# Mutating a helical minibinder against a DUF4304 protein

Target, a bacterial DUF4304 domain-containing protein: MNFNEAMQMLGTKLQGKYGHLGFKYKKSDKTLTRHSKNFTYMIAFSSFGGNTKDSISIEVCYIINTRPYDPYGYAKPDINTQPLFYSLRDNEIYLDIGNEEKINNTFEIVCQWMDKILIPKMNELCATE

Starting binder: SSLIREVRYIRGYILVAIIQLKIFKKTVSGIDSKEAKQAKKLIKQLKKLKKKLSKVEIELKNN

The predicted pose of the binder on its target:
Amino acid sequence: MNFNEAMQMLGTKLQGKYGHLGFKYKKSDKTLTRHSKNFTYMIAFSSFGGNTKDSISIEVCYIINTRPYDPYGYAKPDINTQPLFYSLRDNEIYLDIGNEEKINNTFEIVCQWMDKILIPKMNELCATE
Amino acid sequence: SSLIREVRYIRGYILVAIIQLKIFKKTVSGIDSKEAKQAKKLIKQLKKLKKKLSKVEIELKNN
Repeated sequence: MNFNEAMQMLGTKLQGKYGHLGFKYKKSDKTLTRHSKNFTYMIAFSSFGGNTKDSISIEVCYIINTRPYDPYGYAKPDINTQPLFYSLRDNEIYLDIGNEEKINNTFEIVCQWMDKILIPKMNELCATE
Repeated sequence: SSLIREVRYIRGYILVAIIQLKIFKKTVSGIDSKEAKQAKKLIKQLKKLKKKLSKVEIELKNN
């Protein structure tokens, strides 16, 4: 299984769970993206090398931008961005999507991160809209 | 090791930078072609660095 195929499986599972909130997996960008009135919330996925048939190591982060995006940024500071393991303060977490069992384990870890860190932050920001 | 952790942190923030530059490049491509081309070049450079850090992590894990 290659990175694109593994990510399609993970992205589909995440969209299945969080689609009711407006999250959609974007295959071309390897992101799970949600738009609200004033913000765009992106969860980005990337491989970080050492891939084999049975091991595909990935990293995950989030990016929150104002909507519409202002590239010249006069009045809008960037809203917080963080890698997943930094957000959880746990450098022992390794994310692997090299087979279906590993994809399911990674899915559960990403869900915990989304439920405990990202979604509460999104709800806080959405309350200001 | 603590070095592996730092490599992971740095590479994670490089990923953030790449995504932000892609958003910037797409947004300005019809407005300022010089800045869009500069962003494209930076994205390529950051992707190369991210790949190098991934190789460093693998080598550290094998030791």

The binder's two helices lie across a target sheet that includes Ala44, Ser46, Glu59 and Ile63, bordered by loops carrying Phe48, Tyr72 and Tyr94. Every structure and outcome here is a computational estimate, not a measurement. Each trial mutates the binder's parent sequence, the best design so far.

## The second helix and the target's loops

Q: Should serine 54 to methionine be considered a downgrade from the parent sequence?

A: No, it is predicted to be essentially a lateral move, and the parent stays. Ser54, in the second helix, packs against target Phe48 and hydrogen-bonds to its backbone. Methionine keeps only the packing, which may be enough in this setting.

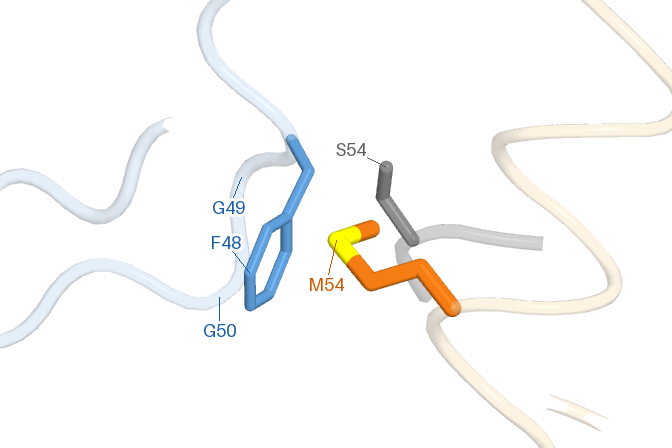
Serine 54 to methionine near target Phe48, Gly49 and Gly50, with the old side chain gray, the new one orange and the target blue. Dashes in these pictures mark polar contacts in a single prediction; some don't hold up in repeat predictions, and the text doesn't count them.

Q: Could you say whether lysine 50 to alanine is favourable for binding?

A: Yes, it is predicted to be favourable and is carried forward. Lys50 hydrogen-bonds to the target's Ser46 and Ser47 backbone and forms a salt bridge with its Glu59. Alanine gives these up and packs on target Phe48, as binder Leu15, Ile18 and Lys51 now do. Removing the long side chain may let the helices settle around that ring.

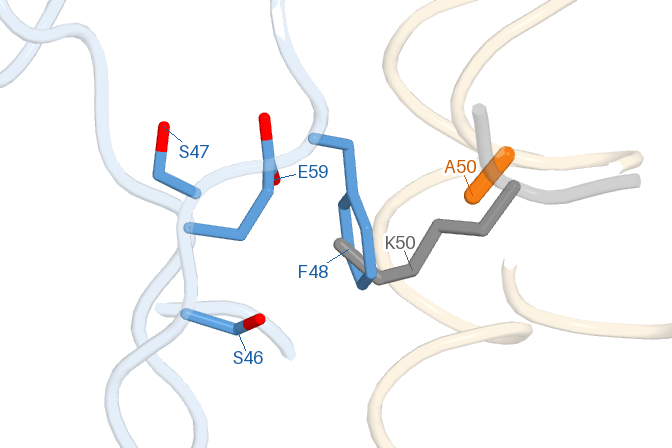
Lysine 50 to alanine beside target Ser46, Ser47, Phe48 and Glu59.

Q: True or false: with glutamate 57 to aspartate, the binder no longer binds as well as the parent sequence.

A: True, predicted binding weakens, so the parent stays. Glu57 hydrogen-bonds to target Tyr94, whereas aspartate, one carbon shorter, scarcely reaches it. Binder Arg8 also loses its bond to the target's Ile93 backbone. Reach appears to matter, even with the charge unchanged.

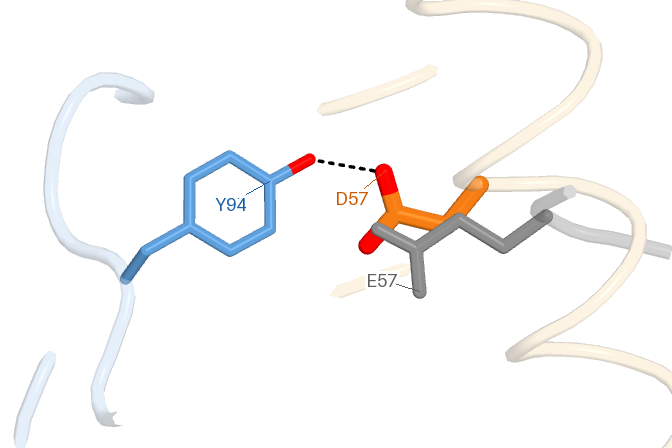
Glutamate 57 to aspartate beside target Tyr94.

## The central sheet and its borders

Q: Does isoleucine 19 to serine, with glutamate 35 to proline, retain, exceed or fall short of the parent's binding?

A: It falls short in the prediction and is dropped. Ile19, in the first helix, covers target Ala44 and Ile63, which small, polar serine only grazes. Proline loses Glu35's hydrogen bond to target Tyr72 and may strain the second helix. Either mutation could be responsible.

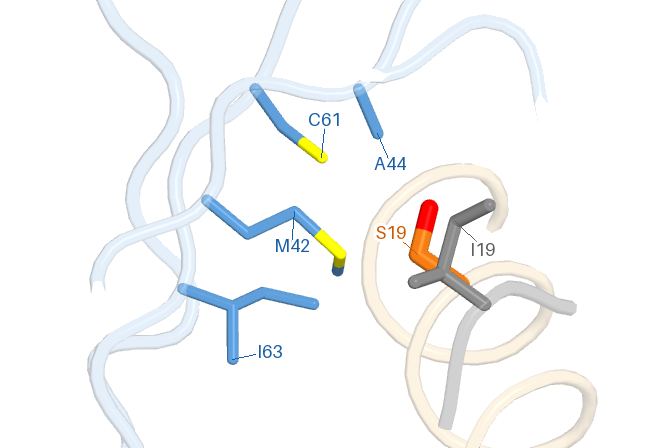
Isoleucine 19 to serine over target Met42, Ala44, Cys61 and Ile63.

Q: Is leucine 15 to glutamine, with glutamate 35 to aspartate, a downgrade?

A: No, it is a predicted upgrade, and both mutations join the parent sequence. Leu15 simply packs on the sheet. Glutamine keeps most of that packing and adds hydrogen bonds to target Ser46 and the backbone of Ala44 and Glu59. Asp35 still bonds to target Tyr72. The amide plausibly satisfies polar groups that leucine only covers, although neither mutation is tested alone.

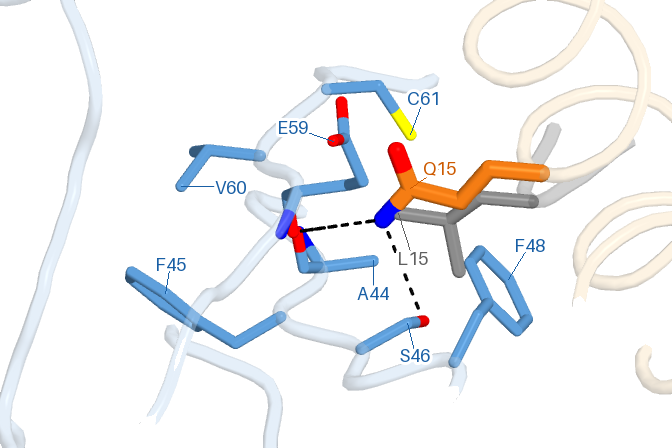
Leucine 15 to glutamine among target Ala44, Ser46, Phe48, Glu59 and Cys61.

Q: Is arginine 8 to lysine, with glutamate 57 to glutamine, a favourable change?

A: No, it is predicted to be strongly unfavourable and is discarded. Arg8 packs on target Phe85 and Tyr94 and bonds to the backbone of Asn91 and Ile93. Lysine, lacking arginine's broad, flat tip, keeps only the Ile93 bond. Gln57 loses the bond to target Tyr94, so the pair probably loosens the hold on this loop.

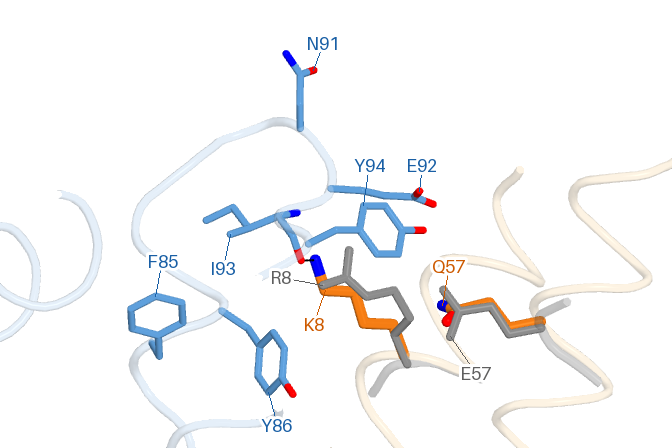
Arginine 8 to lysine and glutamate 57 to glutamine near target Phe85, Asn91, Ile93 and Tyr94.

Q: True or false: with tyrosine 9 to threonine and isoleucine 23 to valine, binding is weaker than the parent's.

A: False; predicted binding improves, and both are kept. Threonine gives up Tyr9's packing on target Phe85 and Tyr86. Val23 preserves isoleucine's contacts with target Met42 and Tyr69, and binder Val16 gains packing on target Ile63. Smaller side chains may seat the first helix better, but the contacts do not clearly explain the gain.

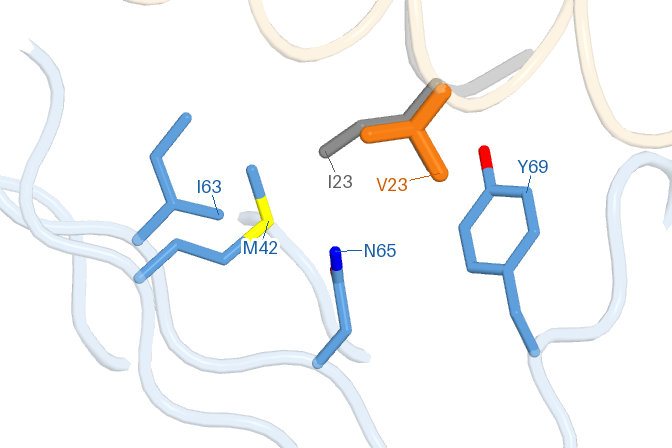
Isoleucine 23 to valine near target Met42, Ile63, Asn65 and Tyr69.

## Around the Phe48 loop and Asn65

Q: Does serine 54 to aspartate retain, exceed or fall short of the parent's binding?

A: It is predicted to fall far short and is dropped. Aspartate packs on target Phe48 and Gly49 and shifts the backbone hydrogen bond from Phe48 to Gly49. Meanwhile binder Gln15 loses its bonds to the target backbone, suggesting that this local fit disturbs the centre.

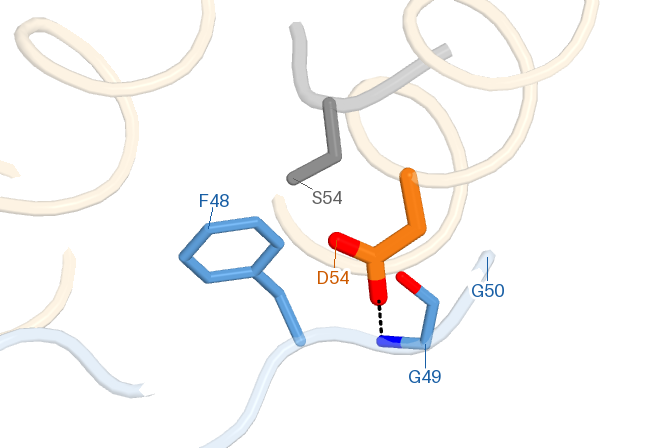
Serine 54 to aspartate beside target Phe48, Gly49 and Gly50.

Q: Should serine 54 to alanine count as a downgrade?

A: Yes, a predicted downgrade, so serine stays. Alanine has no hydroxyl to bond with target Phe48 and makes little contact with it, while binder Arg5, Arg8 and Arg11 each lose some packing. Unlike methionine, it seems too small to offer anything in exchange.

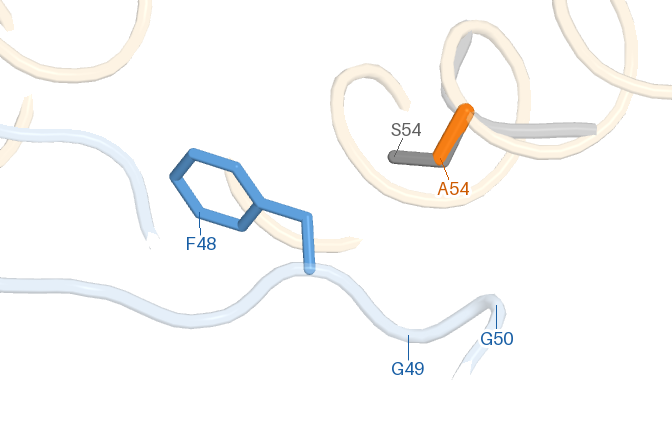
Serine 54 to alanine beside target Phe48, Gly49 and Gly50.

Q: Would serine 54 to histidine, with lysine 61 to isoleucine, favour binding?

A: No, predicted binding is much poorer, and neither is kept. Histidine leaves target Phe48 to bond with and pack on Tyr94, while Ile61 loses lysine's contact with that tyrosine. Binder Arg8 loses its bonds to the target backbone, perhaps because histidine intrudes nearby.

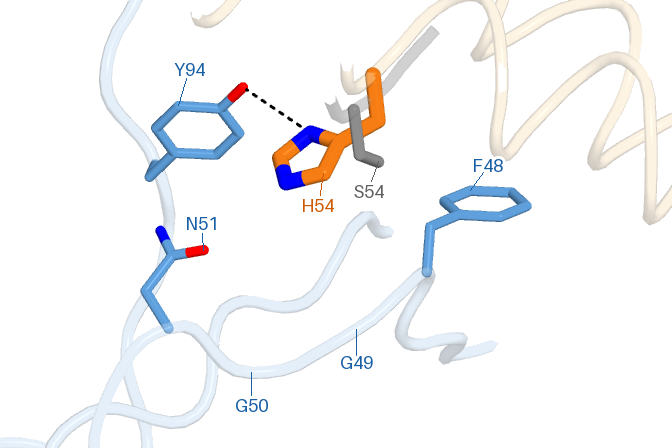
Serine 54 to histidine with target Phe48, Gly49, Gly50, Asn51 and Tyr94.

Q: True or false: glutamine 20 to methionine, with alanine 50 to glutamate, weakens binding.

A: True, by a large predicted margin, so the parent stays. The complex cannot be modelled reliably, leaving the new contacts unknown. Methionine cannot reproduce Gln20's hydrogen bond to target Asn65, and Glu50 would bring negative charge near target Glu59, but these are only possible causes.

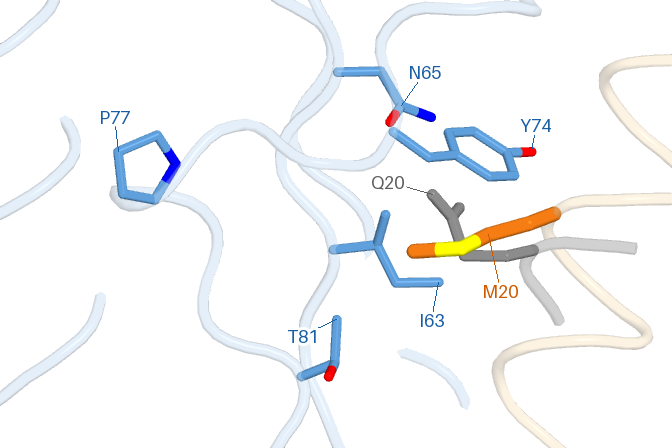
Glutamine 20 to methionine near target Ile63, Asn65 and Pro77.

Q: Does serine 54 to arginine retain, exceed or fall short of the parent's binding?

A: It falls short in the model and is set aside. Arginine abandons target Phe48 to bond with target Ser57 and pack on Tyr94. As with histidine, binder Arg8 loses its backbone bonds, which the new contacts apparently cannot replace.

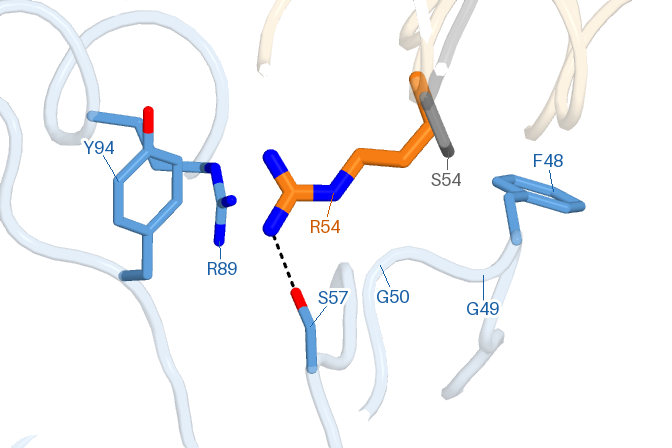
Serine 54 to arginine with target Phe48, Ser57, Arg89 and Tyr94.

## Along the sheet, from Glu59 to Pro71

Q: Is isoleucine 19 to valine a downgrade?

A: No, the prediction is essentially level, and isoleucine stays. Valine packs on the same target residues, Ala44 and Ile63, so a slightly smaller branched, nonpolar side chain seems sufficient.

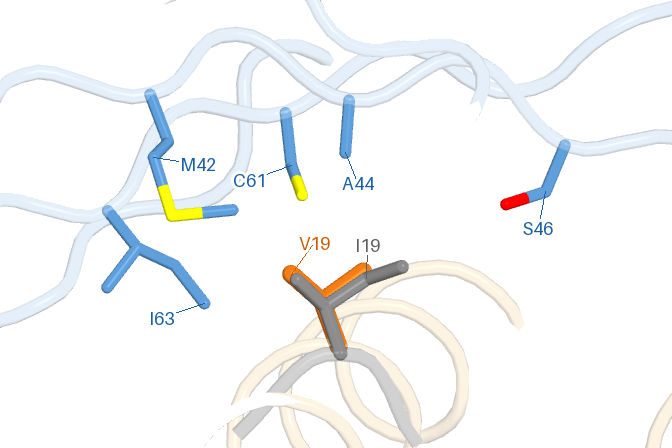
Isoleucine 19 to valine over target Met42, Ala44, Cys61 and Ile63.

Q: Is glutamine 15 to histidine, with isoleucine 19 to aspartate, favourable?

A: No, it is predicted to be very unfavourable and is dropped. Histidine packs broadly and still bonds to target Ser46, but lacks glutamine's backbone bonds. Asp19 loses target Ile63 and places a charge on a nonpolar patch. Both could contribute.

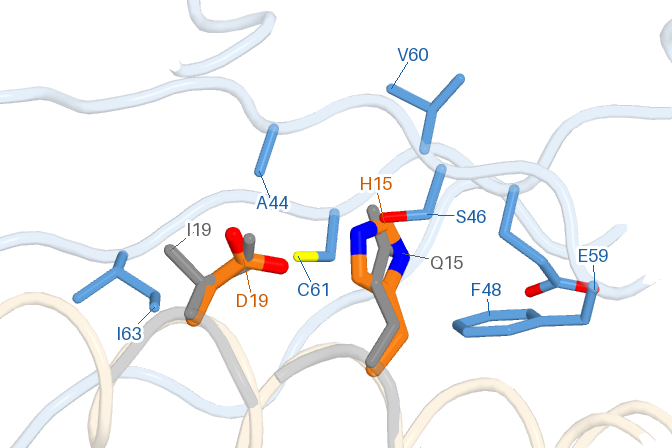
Glutamine 15 to histidine and isoleucine 19 to aspartate over target Ala44, Ser46, Glu59 and Ile63.

Q: True or false: with arginine 11 to serine and phenylalanine 24 to histidine, the binder binds less well.

A: True, far less well by prediction, so the parent stays. Serine loses Arg11's packing on target Phe48 and its salt bridge to Glu59. Binder Arg8 takes over that bridge, but binder Glu57 now sits close to the same acid, a likely repulsion. His24 keeps target Pro71 but loses phenylalanine's contact with Tyr72.

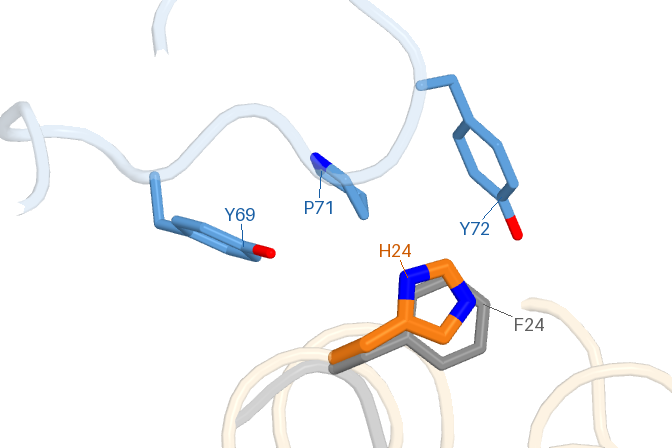
Phenylalanine 24 to histidine beside target Tyr69, Pro71 and Tyr72.

## The Phe48 and Glu59 region

Q: Does lysine 51 to phenylalanine retain, exceed or fall short of the parent's binding?

A: It is expected to fall short and is not kept. Lys51 packs on target Phe48, whereas the new ring rests on Gly49, and binder Arg11 loses packing on target Glu59. A flexible side chain may follow this loop better.

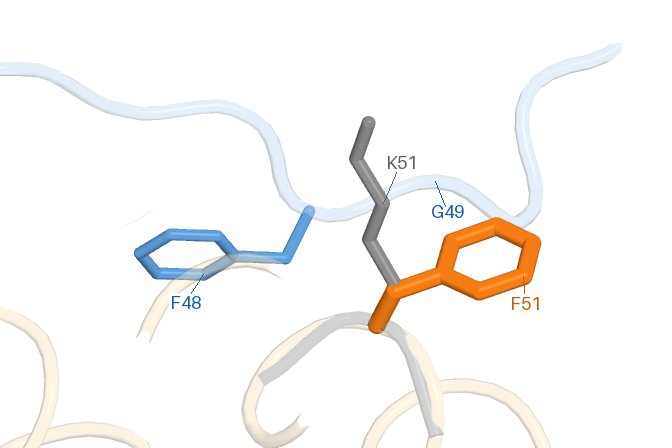
Lysine 51 to phenylalanine beside target Phe48 and Gly49.

Q: Should arginine 11 to glutamine, with glutamine 15 to valine, be considered a downgrade?

A: Yes, a large predicted one, and it is discarded. Neutral Gln11 loses the salt bridge to target Glu59, while Val15 still packs but loses glutamine's hydrogen bonds. Binder Arg8 also moves next to the like-charged target Arg89. The polar centre seems to come undone.

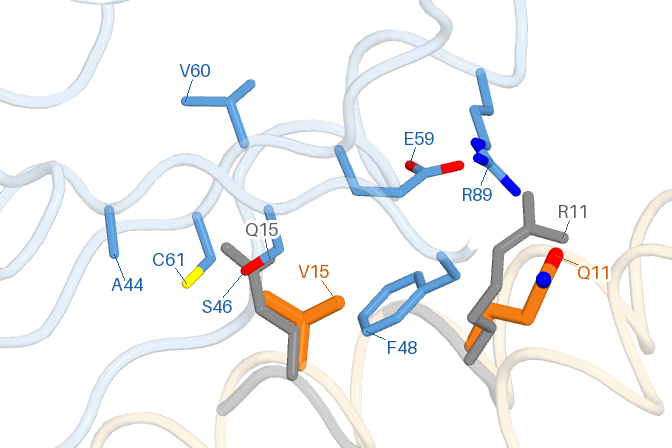
Arginine 11 to glutamine and glutamine 15 to valine with target Ser46, Phe48, Glu59 and Arg89.

Q: Is isoleucine 4 to arginine, with alanine 50 to arginine, favourable?

A: No, predicted binding drops sharply, and the parent stays. Arg4 bonds to target Tyr94, which isoleucine only brushes. Arg50 trades alanine's Phe48 packing for the original lysine's polar contacts, while binder Gln15 loses its bonds to target Ala44 and Ser46. A long side chain at 50 may compete with Gln15, though Arg4 could share the blame.

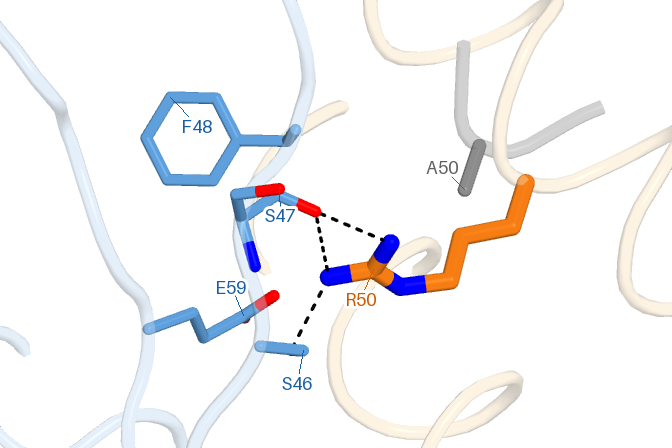
Alanine 50 to arginine beside target Ser46, Ser47, Phe48 and Glu59.

## What the target wants

The best design carries Thr9, Gln15, Val23, Asp35 and Ala50. It has a confidently modelled interface and is predicted to bind far better than the start.

Final binder: SSLIREVRTIRGYIQVAIIQLKVFKKTVSGIDSKDAKQAKKLIKQLKKLAKKLSKVEIELKNN

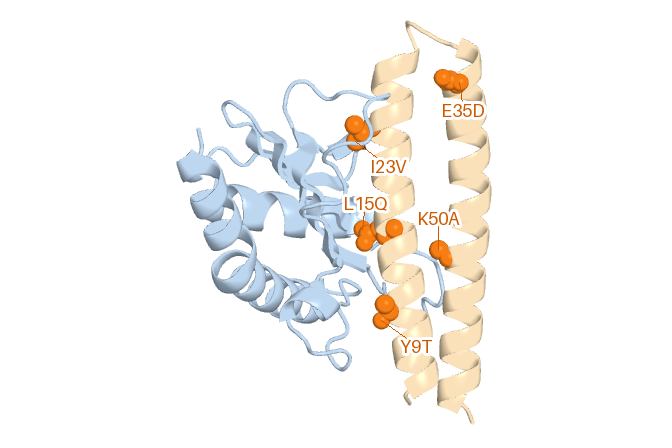
The final complex, with the target pale blue, the binder pale orange and side chains that differ from the start as orange spheres.

At the centre, the predictions favor binder Gln15 bonding to the sheet, Arg11 pairing with target Glu59, and isoleucine or valine at 19 covering target Ala44 and Ile63. Around target Phe48, they favor a small Ala50, a flexible Lys51 and the hydroxyl of Ser54. Binder Arg8 and the full-length Glu57 hold the loop carrying target Tyr94. At the other end, binder Gln20 bonds to target Asn65, while Val23, Phe24 and Asp35 meet the loop from target Tyr69 to Tyr72. Several of these preferences rest on paired mutations and are less certain.

The predictions discourage polar residues at binder position 19, charged ones at 50 or 54, an aromatic ring at 51 and a shortened acid at 57. Above all, they discourage new contacts that come at the cost of the hydrogen bonds made by binder Arg8 and Gln15.